The starting design was a 123-residue nanobody that sat against a largely helical face of its target, a DUF3347 domain-containing protein from Sphingobacteriaceae.

Target sequence: MKKVIFTLAIAAIVLSACNQTEKKDGVANATTEDVKTSKEEVIKSPVMAGYISIKDALAKDDSKAAANAALTLAKSIKGFDESSLTTEQKTAFLNIKLDALEHAEHIGDNTDKIEHQRDHFKMLSEDIYIMAKNVDASQTFYKITCPMYKNGAFWLSTTQDIKNPFYGNKMSTCGSVEETIN

Starting nanobody: QVQLQESGGGLVQPGGSLRLSCAASGDTSNVRLVGWYRQAPGHQRELVAVKSIYTSKYYTESVKGRFTISRDNARKMVYLQMNSLKPEDTAVYYCNAISRSSTAYYLSEYNYWGQGTQVTVSS

The two are predicted to dock like this:
Amino acid sequence: MKKVIFTLAIAAIVLSACNQTEKKDGVANATTEDVKTSKEEVIKSPVMAGYISIKDALAKDDSKAAANAALTLAKSIKGFDESSLTTEQKTAFLNIKLDALEHAEHIGDNTDKIEHQRDHFKMLSEDIYIMAKNVDASQTFYKITCPMYKNGAFWLSTTQDIKNPFYGNKMSTCGSVEETIN
Amino acid sequence: QVQLQESGGGLVQPGGSLRLSCAASGDTSNVRLVGWYRQAPGHQRELVAVKSIYTSKYYTESVKGRFTISRDNARKMVYLQMNSLKPEDTAVYYCNAISRSSTAYYLSEYNYWGQGTQVTVSS
Repeated sequence: MKKVIFTLAIAAIVLSACNQTEKKDGVANATTEDVKTSKEEVIKSPVMAGYISIKDALAKDDSKAAANAALTLAKSIKGFDESSLTTEQKTAFLNIKLDALEHAEHIGDNTDKIEHQRDHFKMLSEDIYIMAKNVDASQTFYKITCPMYKNGAFWLSTTQDIKNPFYGNKMSTCGSVEETIN
Repeated sequence: QVQLQESGGGLVQPGGSLRLSCAASGDTSNVRLVGWYRQAPGHQRELVAVKSIYTSKYYTESVKGRFTISRDNARKMVYLQMNSLKPEDTAVYYCNAISRSSTAYYLSEYNYWGQGTQVTVSS
């Protein structure tokens, strides 16, 4: 059991140091609705994890969560491990990194202005796409494109689900998977 | 495509000043970041200064307070004003632009470089 259930509790010290194992419920149930916790891949890159957090917040129309995630993303961009890049790649990468950092900082500074955040998120997604294609990643990402936002925009996701971060609830399903990035 | 051409390099005494210019041509409508890099003999190319199309500027520590990057969008020019020059500033200086392309896939397709201009600060 993933500890899952009784895991429950719990919470409290029942275990542990960085731990919670898991438990859950002596109720041994695994439902298809638990797909989010048992079937989602762990995002290995701190930069991508921060980016996905912004995406998810914007998809829910949550500008405060987007701003908080963007501050975390900015820190991850600054600490990105460039050890696998050649000297020429490091030089070209620095330019993309600085552009991405500016967009993340604008998203973080504008907690109450979701339309401004989405404008920067469009440019950030372009930078993250280039970074993802030029760094060895052991993880699959999907490039999802919506033609309706500002003459076309895309975002990256770890799943093929369409939850549009540019429109949120207004047009949540605007998108199609254009590319799989391995 | 963006083409970049530097000018304004030359020989100068320590403490002197130079102004580098970079003329941009081609499709500059999607340029988002402009900058200057330099490479001294036997060294790797290093960042000197960058400026976004927004408000952000960055300078490497060794040039802060002495160098100023600026941009004239109407004339499609990028400038580097270099004051209080030191022998350590001797290098080939390269203009750089980062520009969005809908077909770009590799870092080299996103970044554009000039051919360089020599700056020599005599000891």

Residues are numbered sequentially along each chain, not by an antibody scheme. CDR1 lay by the target's N95, D99, E126 and D127, CDR2 by its L98 and E102, and CDR3 across a surface running from its A92 to its N134. The framework also touched the target, between T87 and N95.

All structures and effects on binding described here came from computation, not experiment. Each variant was made from, and compared with, the best design so far, called the template.

## Variant 1: R100A and L107V

In CDR3, R100 formed a salt bridge with the target's E126, close to the like charge of K122. Binder L107 rested on target A92, F93, I130 and N134. With both replaced, predicted binding was weaker than the template's. No reliable pose emerged. Losing either the charge pair or the hydrophobic bulk could have been responsible.

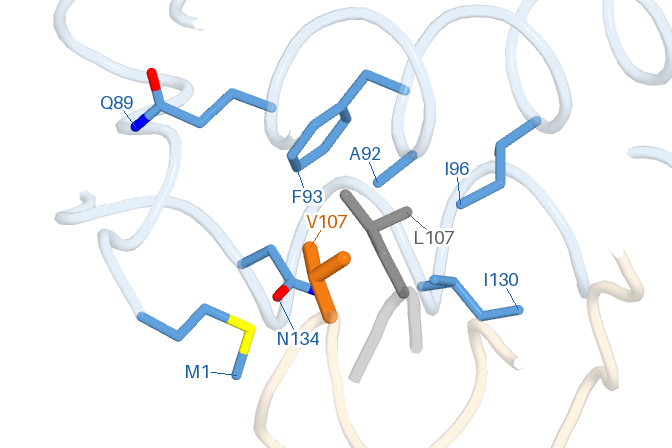
L107V is shown near target A92, F93, I130 and N134, with the old side chain gray, the new one orange and target residues blue. Each close-up shows one of several predicted models, with close polar atoms joined by dashes; a bond that most other predictions lack is treated as absent in the text.

## Variant 2: V50Y

V50 in CDR2 lay against the target's L98. Following V50Y, the nanobody was expected to bind less tightly. It could not be placed with confidence, so crowding by the larger ring is only a possible explanation.

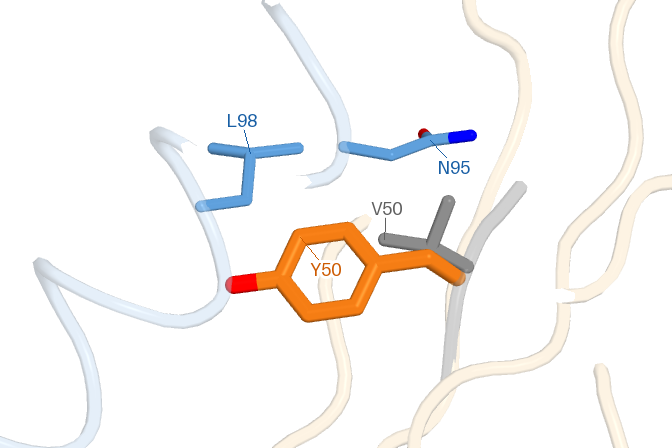
V50Y is shown with target N95 and L98.

## Variant 3: R32S and I98V

R32 in CDR1 formed salt bridges with target D99, E126 and D127 and leaned on M123, while I98 in CDR3 touched target N95 and I96. With R32S and I98V, the modelled grip was worse. The pose was uncertain. Removing a positive charge from an acidic cluster was a plausible cause, although the shorter valine may also have contributed.

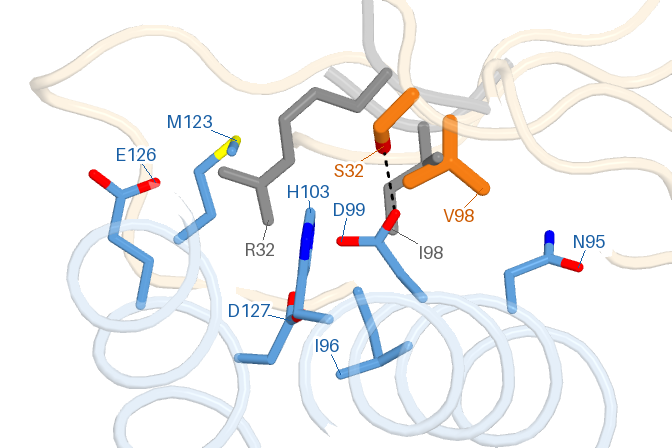
R32S and I98V are shown with target N95, I96, D99, E126 and D127.

## Variant 4: Y54T and L107N

Y54 in CDR2 contacted target E102, H103 and H120, and binder L107 occupied the mostly nonpolar patch around target A92 and I130. The double variant was predicted to engage the target less strongly than the template did. No dependable pose showed why, though both substitutions traded packing surface for a small polar group.

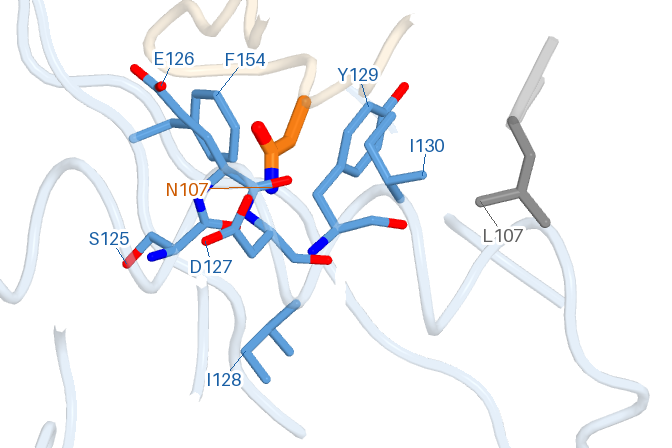
L107N is shown near target Y129 and I130, with the variant laid onto the template's pose.

## Variant 5: T55K and Y105V

T55 in CDR2 only grazed target E102. Y105 in CDR3 lay on target K133 and made a backbone hydrogen bond to N134. For this pair, computed binding was higher, and both substitutions entered the template.

V105 kept those contacts and added target Y129, and binder R32 gained a hydrogen bond to the backbone of target M123. K55 still hardly reached E102. Valine may have fitted better, or lysine may have suited the acidic surroundings, but the two effects were not separated.

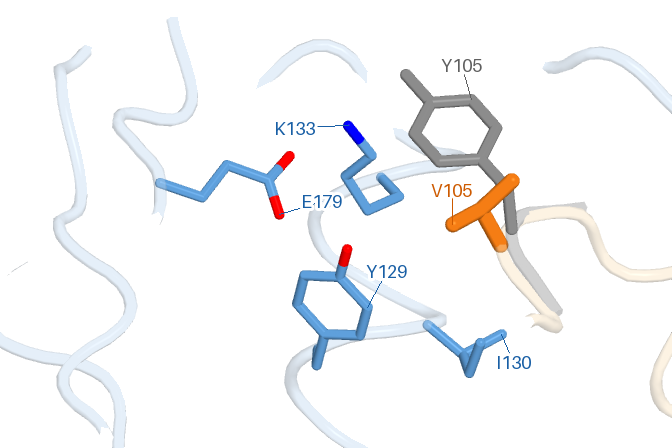
Y105V is shown with target Y129, I130 and K133.

## Variant 6: S52T and L107V

S52 in CDR2 hydrogen-bonded to target E102. Binder L107 now touched target A92, I96, I130 and N134, with a backbone hydrogen bond to the last. Together, the substitutions destabilized the modelled complex.

T52 kept its bond and added packing against E102, but V107 retained only A92. Binder Y58 gained contact with target L98, while binder R100 lost its salt bridge to target E126. Valine was perhaps too short to span its patch, though threonine could have shared the blame.

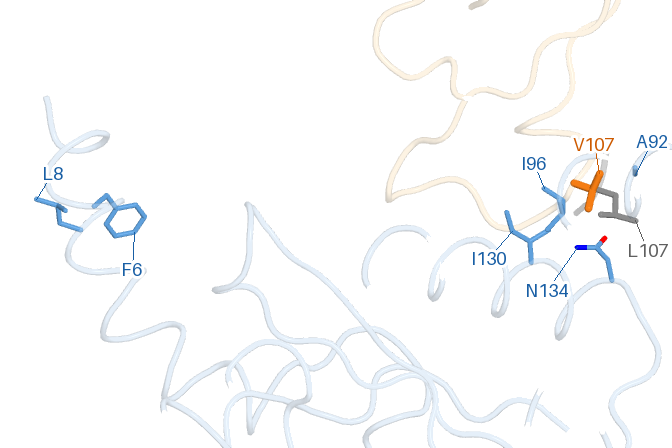
L107V is shown with target A92, I96, I130 and N134.

## Variant 7: S56G

S56 in CDR2 made only glancing contact with target E102. The S56G variant's predicted binding was weaker than the template's. G56 gained a backbone hydrogen bond to E102, so the contacts did not explain the result. Glycine may have made the loop more flexible and costlier to order.

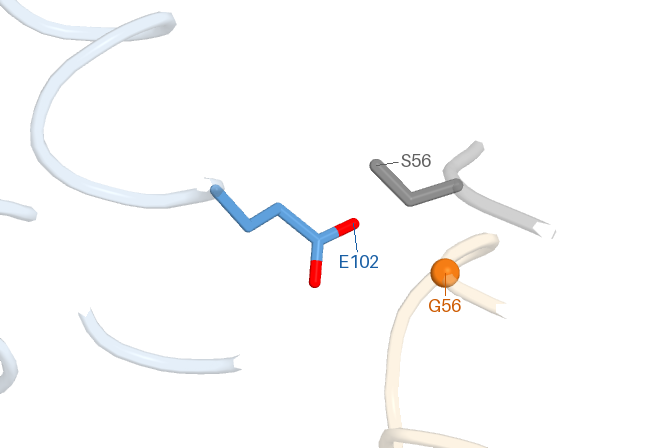
S56G is shown beside target E102.

## Variant 8: S56Y and S101T

Binder S56 lay just within reach of target E102, and S101 in CDR3 had no consistent partner. Following S56Y and S101T, the nanobody was expected to bind more tightly, and both were carried forward.

The pose shifted, and Y56 spread across target K78, L98, L101 and E102 and hydrogen-bonded to E105. Binder K55 gained a salt bridge to that same glutamate, although framework Y37 let go of target T91 and N95. Since T101 merely brushed target E126, the ring looked the likelier contributor, but it was not tested alone.

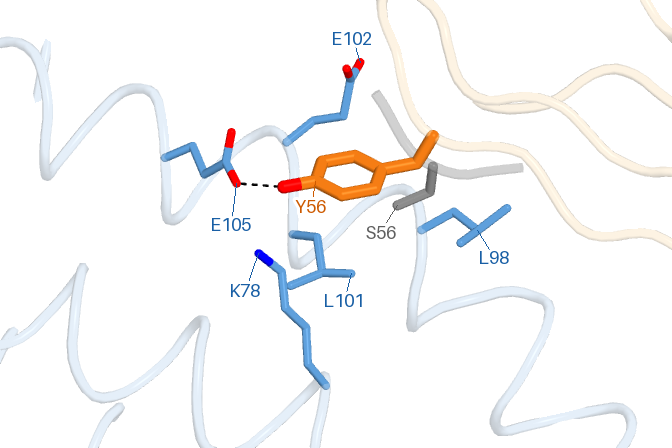
S56Y is shown with target K78, L98, L101, E102 and E105, with the old binder laid onto the new pose.

## Variant 9: Y56M and S102Q

Binder Y56 covered the patch around target L98 and L101, while S102 in CDR3 skimmed target E126 and F154. With Y56M and S102Q, the modelled grip was worse.

In a shifted pose, M56 kept L98 and E102 but lost K78, L101 and E105, and binder K55 lost its salt bridge. Q102 reached target F154 and the backbone of G152. The losses around CDR2 may have outweighed those gains.

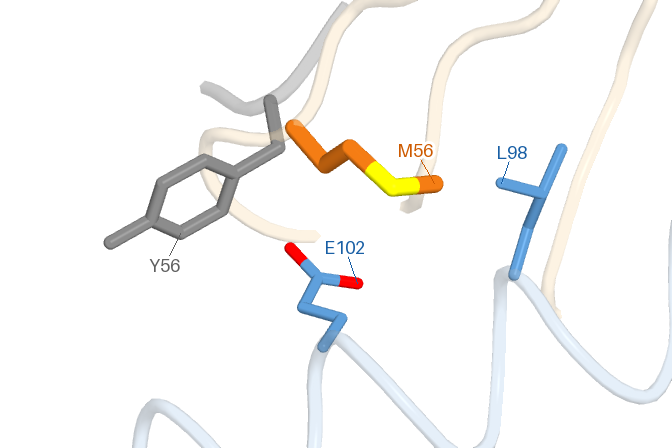
Y56M is shown with target L98 and E102, with the old binder laid onto the new pose.

## Variant 10: Y56W

The binder's Y56 both packed against the target and hydrogen-bonded to its E105. The Y56W variant was predicted to engage the target about as strongly as the template, which kept its tyrosine. W56 covered the same K78, L98, L101 and E102 without the hydrogen bond, suggesting that a broad aromatic face mattered more than the hydroxyl.

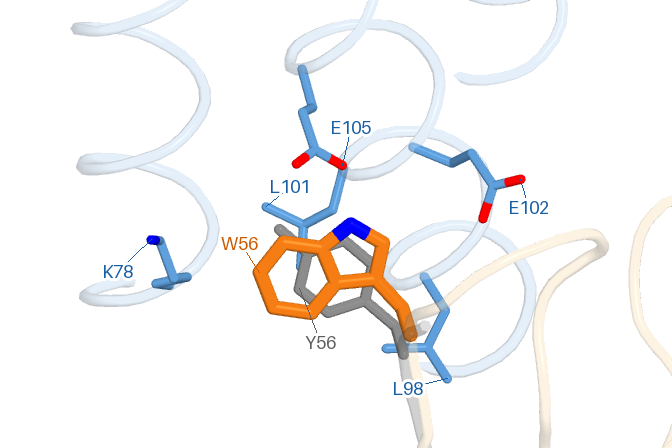
Y56W is shown with target K78, L98, L101, E102 and E105.

## Variant 11: R32G

Binder R32 paired with target D99, E126 and D127 and touched M123. For R32G, computed binding was far lower. Glycine scarcely reached D99, the salt bridges vanished and the pose moved. This single substitution pointed to the arginine as an anchor in the acidic cluster.

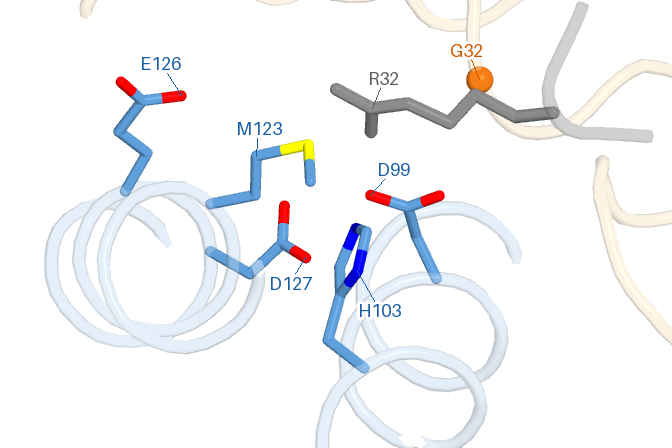
R32G is shown with target D99, M123, E126 and D127.

## Variant 12: Y56I

The ring of binder Y56 lay over target K78, L98, L101 and E102. Replacing it with isoleucine destabilized the modelled complex. I56 packed only against E102, and the pose shifted, costing binder Y54 its backbone hydrogen bond to that residue. Hydrophobicity without the ring's reach was apparently insufficient.

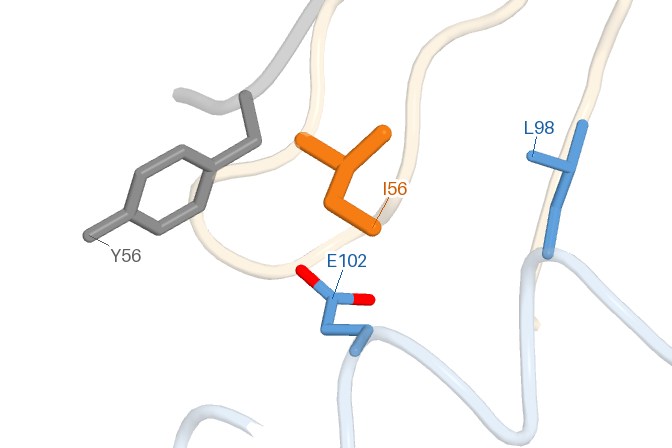
Y56I is shown with target L98 and E102, with the old binder laid onto the new pose.

## Variant 13: Y56V

Valine next replaced the same tyrosine, which reached target L101 and E105. Predicted binding was far weaker than the template's. No trustworthy pose was found, but valine, branched like isoleucine and smaller still, presumably covered even less of the patch.

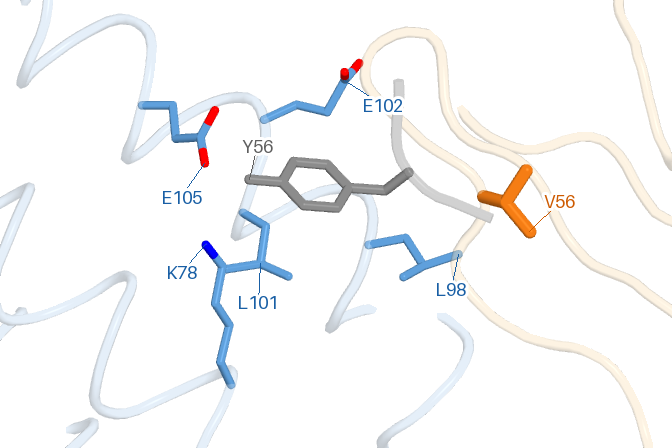
Y56V is shown near target L98, L101 and E102, with the variant laid onto the template's pose.

## Variant 14: S52W

Binder S52 sat against target L98 and E102, hydrogen-bonding to the latter. Following S52W, the nanobody was expected to bind much less tightly.

W52 touched both residues and hydrogen-bonded to target D99 instead. The pose shifted, and although CDR3 gained contacts, binder V50 left target L94 and L98, and binder Y54 lost its backbone bond to E102. The bulky indole probably pushed neighbouring CDR2 residues out of place.

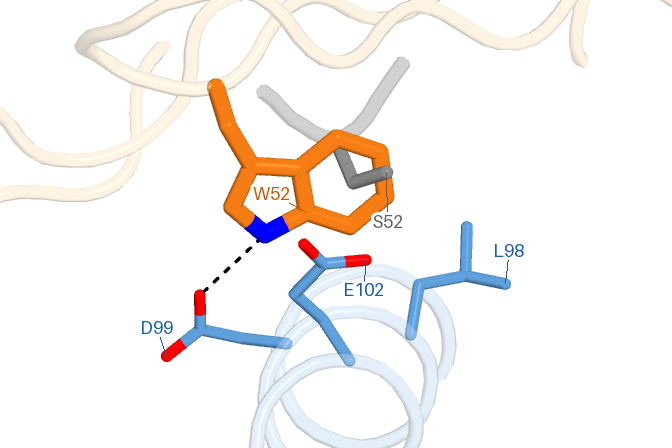
S52W is shown with target L98, D99 and E102.

## Variant 15: Y106T

Y106 in CDR3 had no lasting contact with the target. With Y106T, the modelled grip was better, and this variant became the template.

T106 had no steady partner either. Binder R100 gained a hydrogen bond to the backbone of target N95, while binder V50 lost target L94. Direct contacts did not explain the gain, which may have come from a change in loop shape.

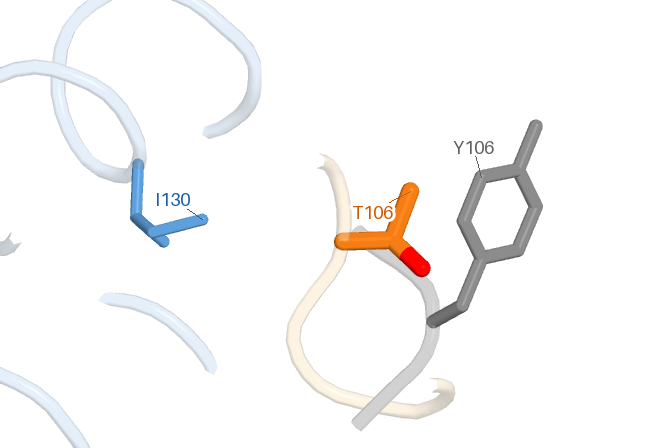
Y106T is shown with target I130.

## Variant 16: V105L

V105 in CDR3 rested on target K133. The V105L variant was predicted to engage the target far more strongly than the template did, and replaced it.

L105 packed instead against target E126, Y129 and F154. Nearby, binder S102 gained hydrogen bonds to target E126 and the backbone of G152. Leucine's extra reach probably let it settle against the aromatic rings and seat the surrounding loop.

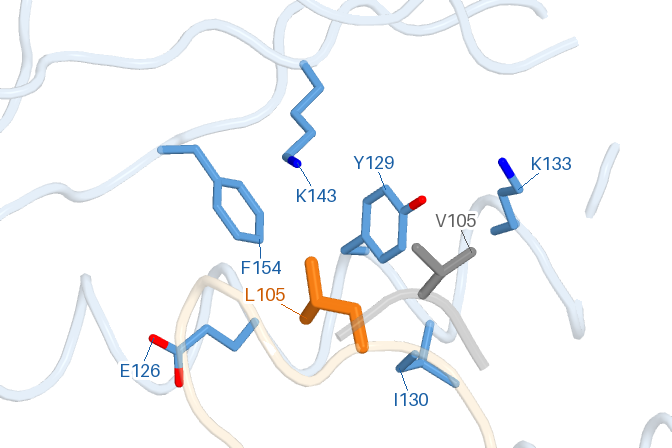
V105L is shown with target E126, Y129, K133 and F154.

## Variant 17: R32G

In the updated template, R32 still bridged to target D99, E126 and D127. For R32G, computed binding was again far lower. G32 made no stable contact, and the pose shifted. Binder R100 picked up a salt bridge to target D99, but apparently neither this nor the revised CDR3 could stand in for R32.

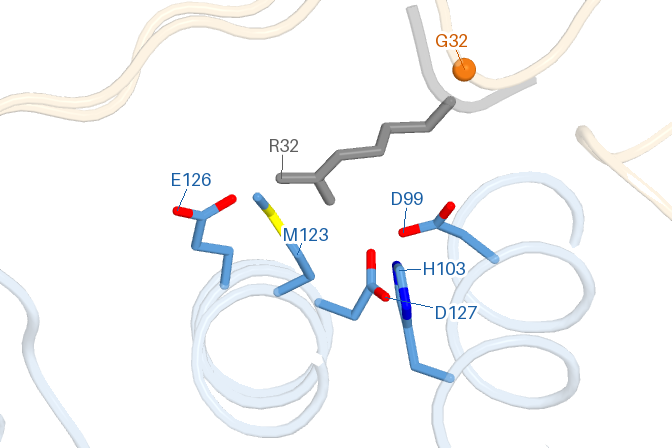
R32G is shown with target D99, H103, M123, E126 and D127.

## Variant 18: Y56E and R100K

Binder Y56 touched target L98, L101, E102 and E105, while binder R100 bonded to the backbone of target N95 and paired with D127. The two substitutions greatly destabilized the modelled complex.

No convincing pose resulted. Glutamate may have been repelled by E102 and E105, and lysine may have failed to reproduce arginine's hydrogen bonding, but their shares could not be told apart.

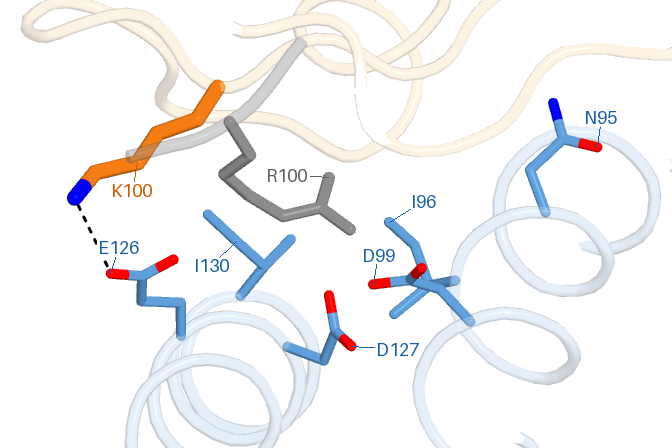
R100K is shown with target N95, D99, E126 and D127.

## The best design and what the target favors

Variant 16 was the best overall, with predicted binding far stronger than the starting design's. It carried T55K, S56Y, S101T, Y105L (by way of valine) and Y106T, and its interface was modelled with confidence.

Final nanobody: QVQLQESGGGLVQPGGSLRLSCAASGDTSNVRLVGWYRQAPGHQRELVAVKSIYKYKYYTESVKGRFTISRDNARKMVYLQMNSLKPEDTAVYYCNAISRTSTALTLSEYNYWGQGTQVTVSS

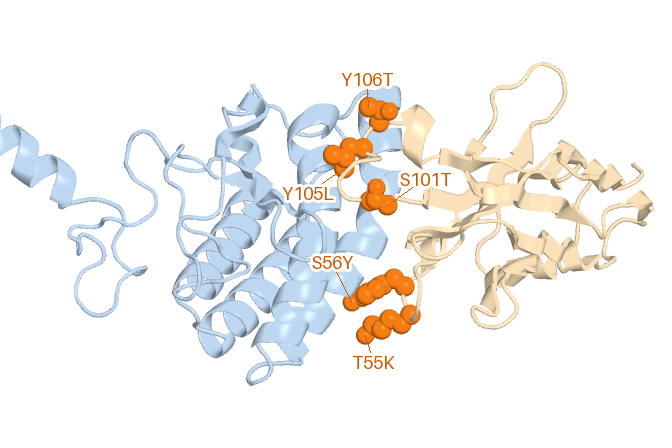
The whole final complex is shown with the target pale blue, the binder pale orange and the side chains that differ from the start as orange spheres.

The predictions favored a binder that met this acidic surface with positive charge. The clearest case was R32, facing target D99, E126 and D127. Binder R100 and K55 added salt bridges to target D127 and E105 respectively, though neither was tested alone.

They also favored well-fitted packing on either side: tyrosine or tryptophan at binder position 56 over target L98 and L101, and leucine at binder position 105 against target Y129 and F154. A small serine suited position 52, where CDR2 hydrogen-bonded to target E102, and threonine was preferred to tyrosine at 106 despite lacking a steady contact.

The changes to avoid, by these predictions, were removing R32, putting large rings at 50 or 52, and giving up the aromatic ring at 56. Keeping L107 also looked prudent, although it was only ever replaced alongside another substitution.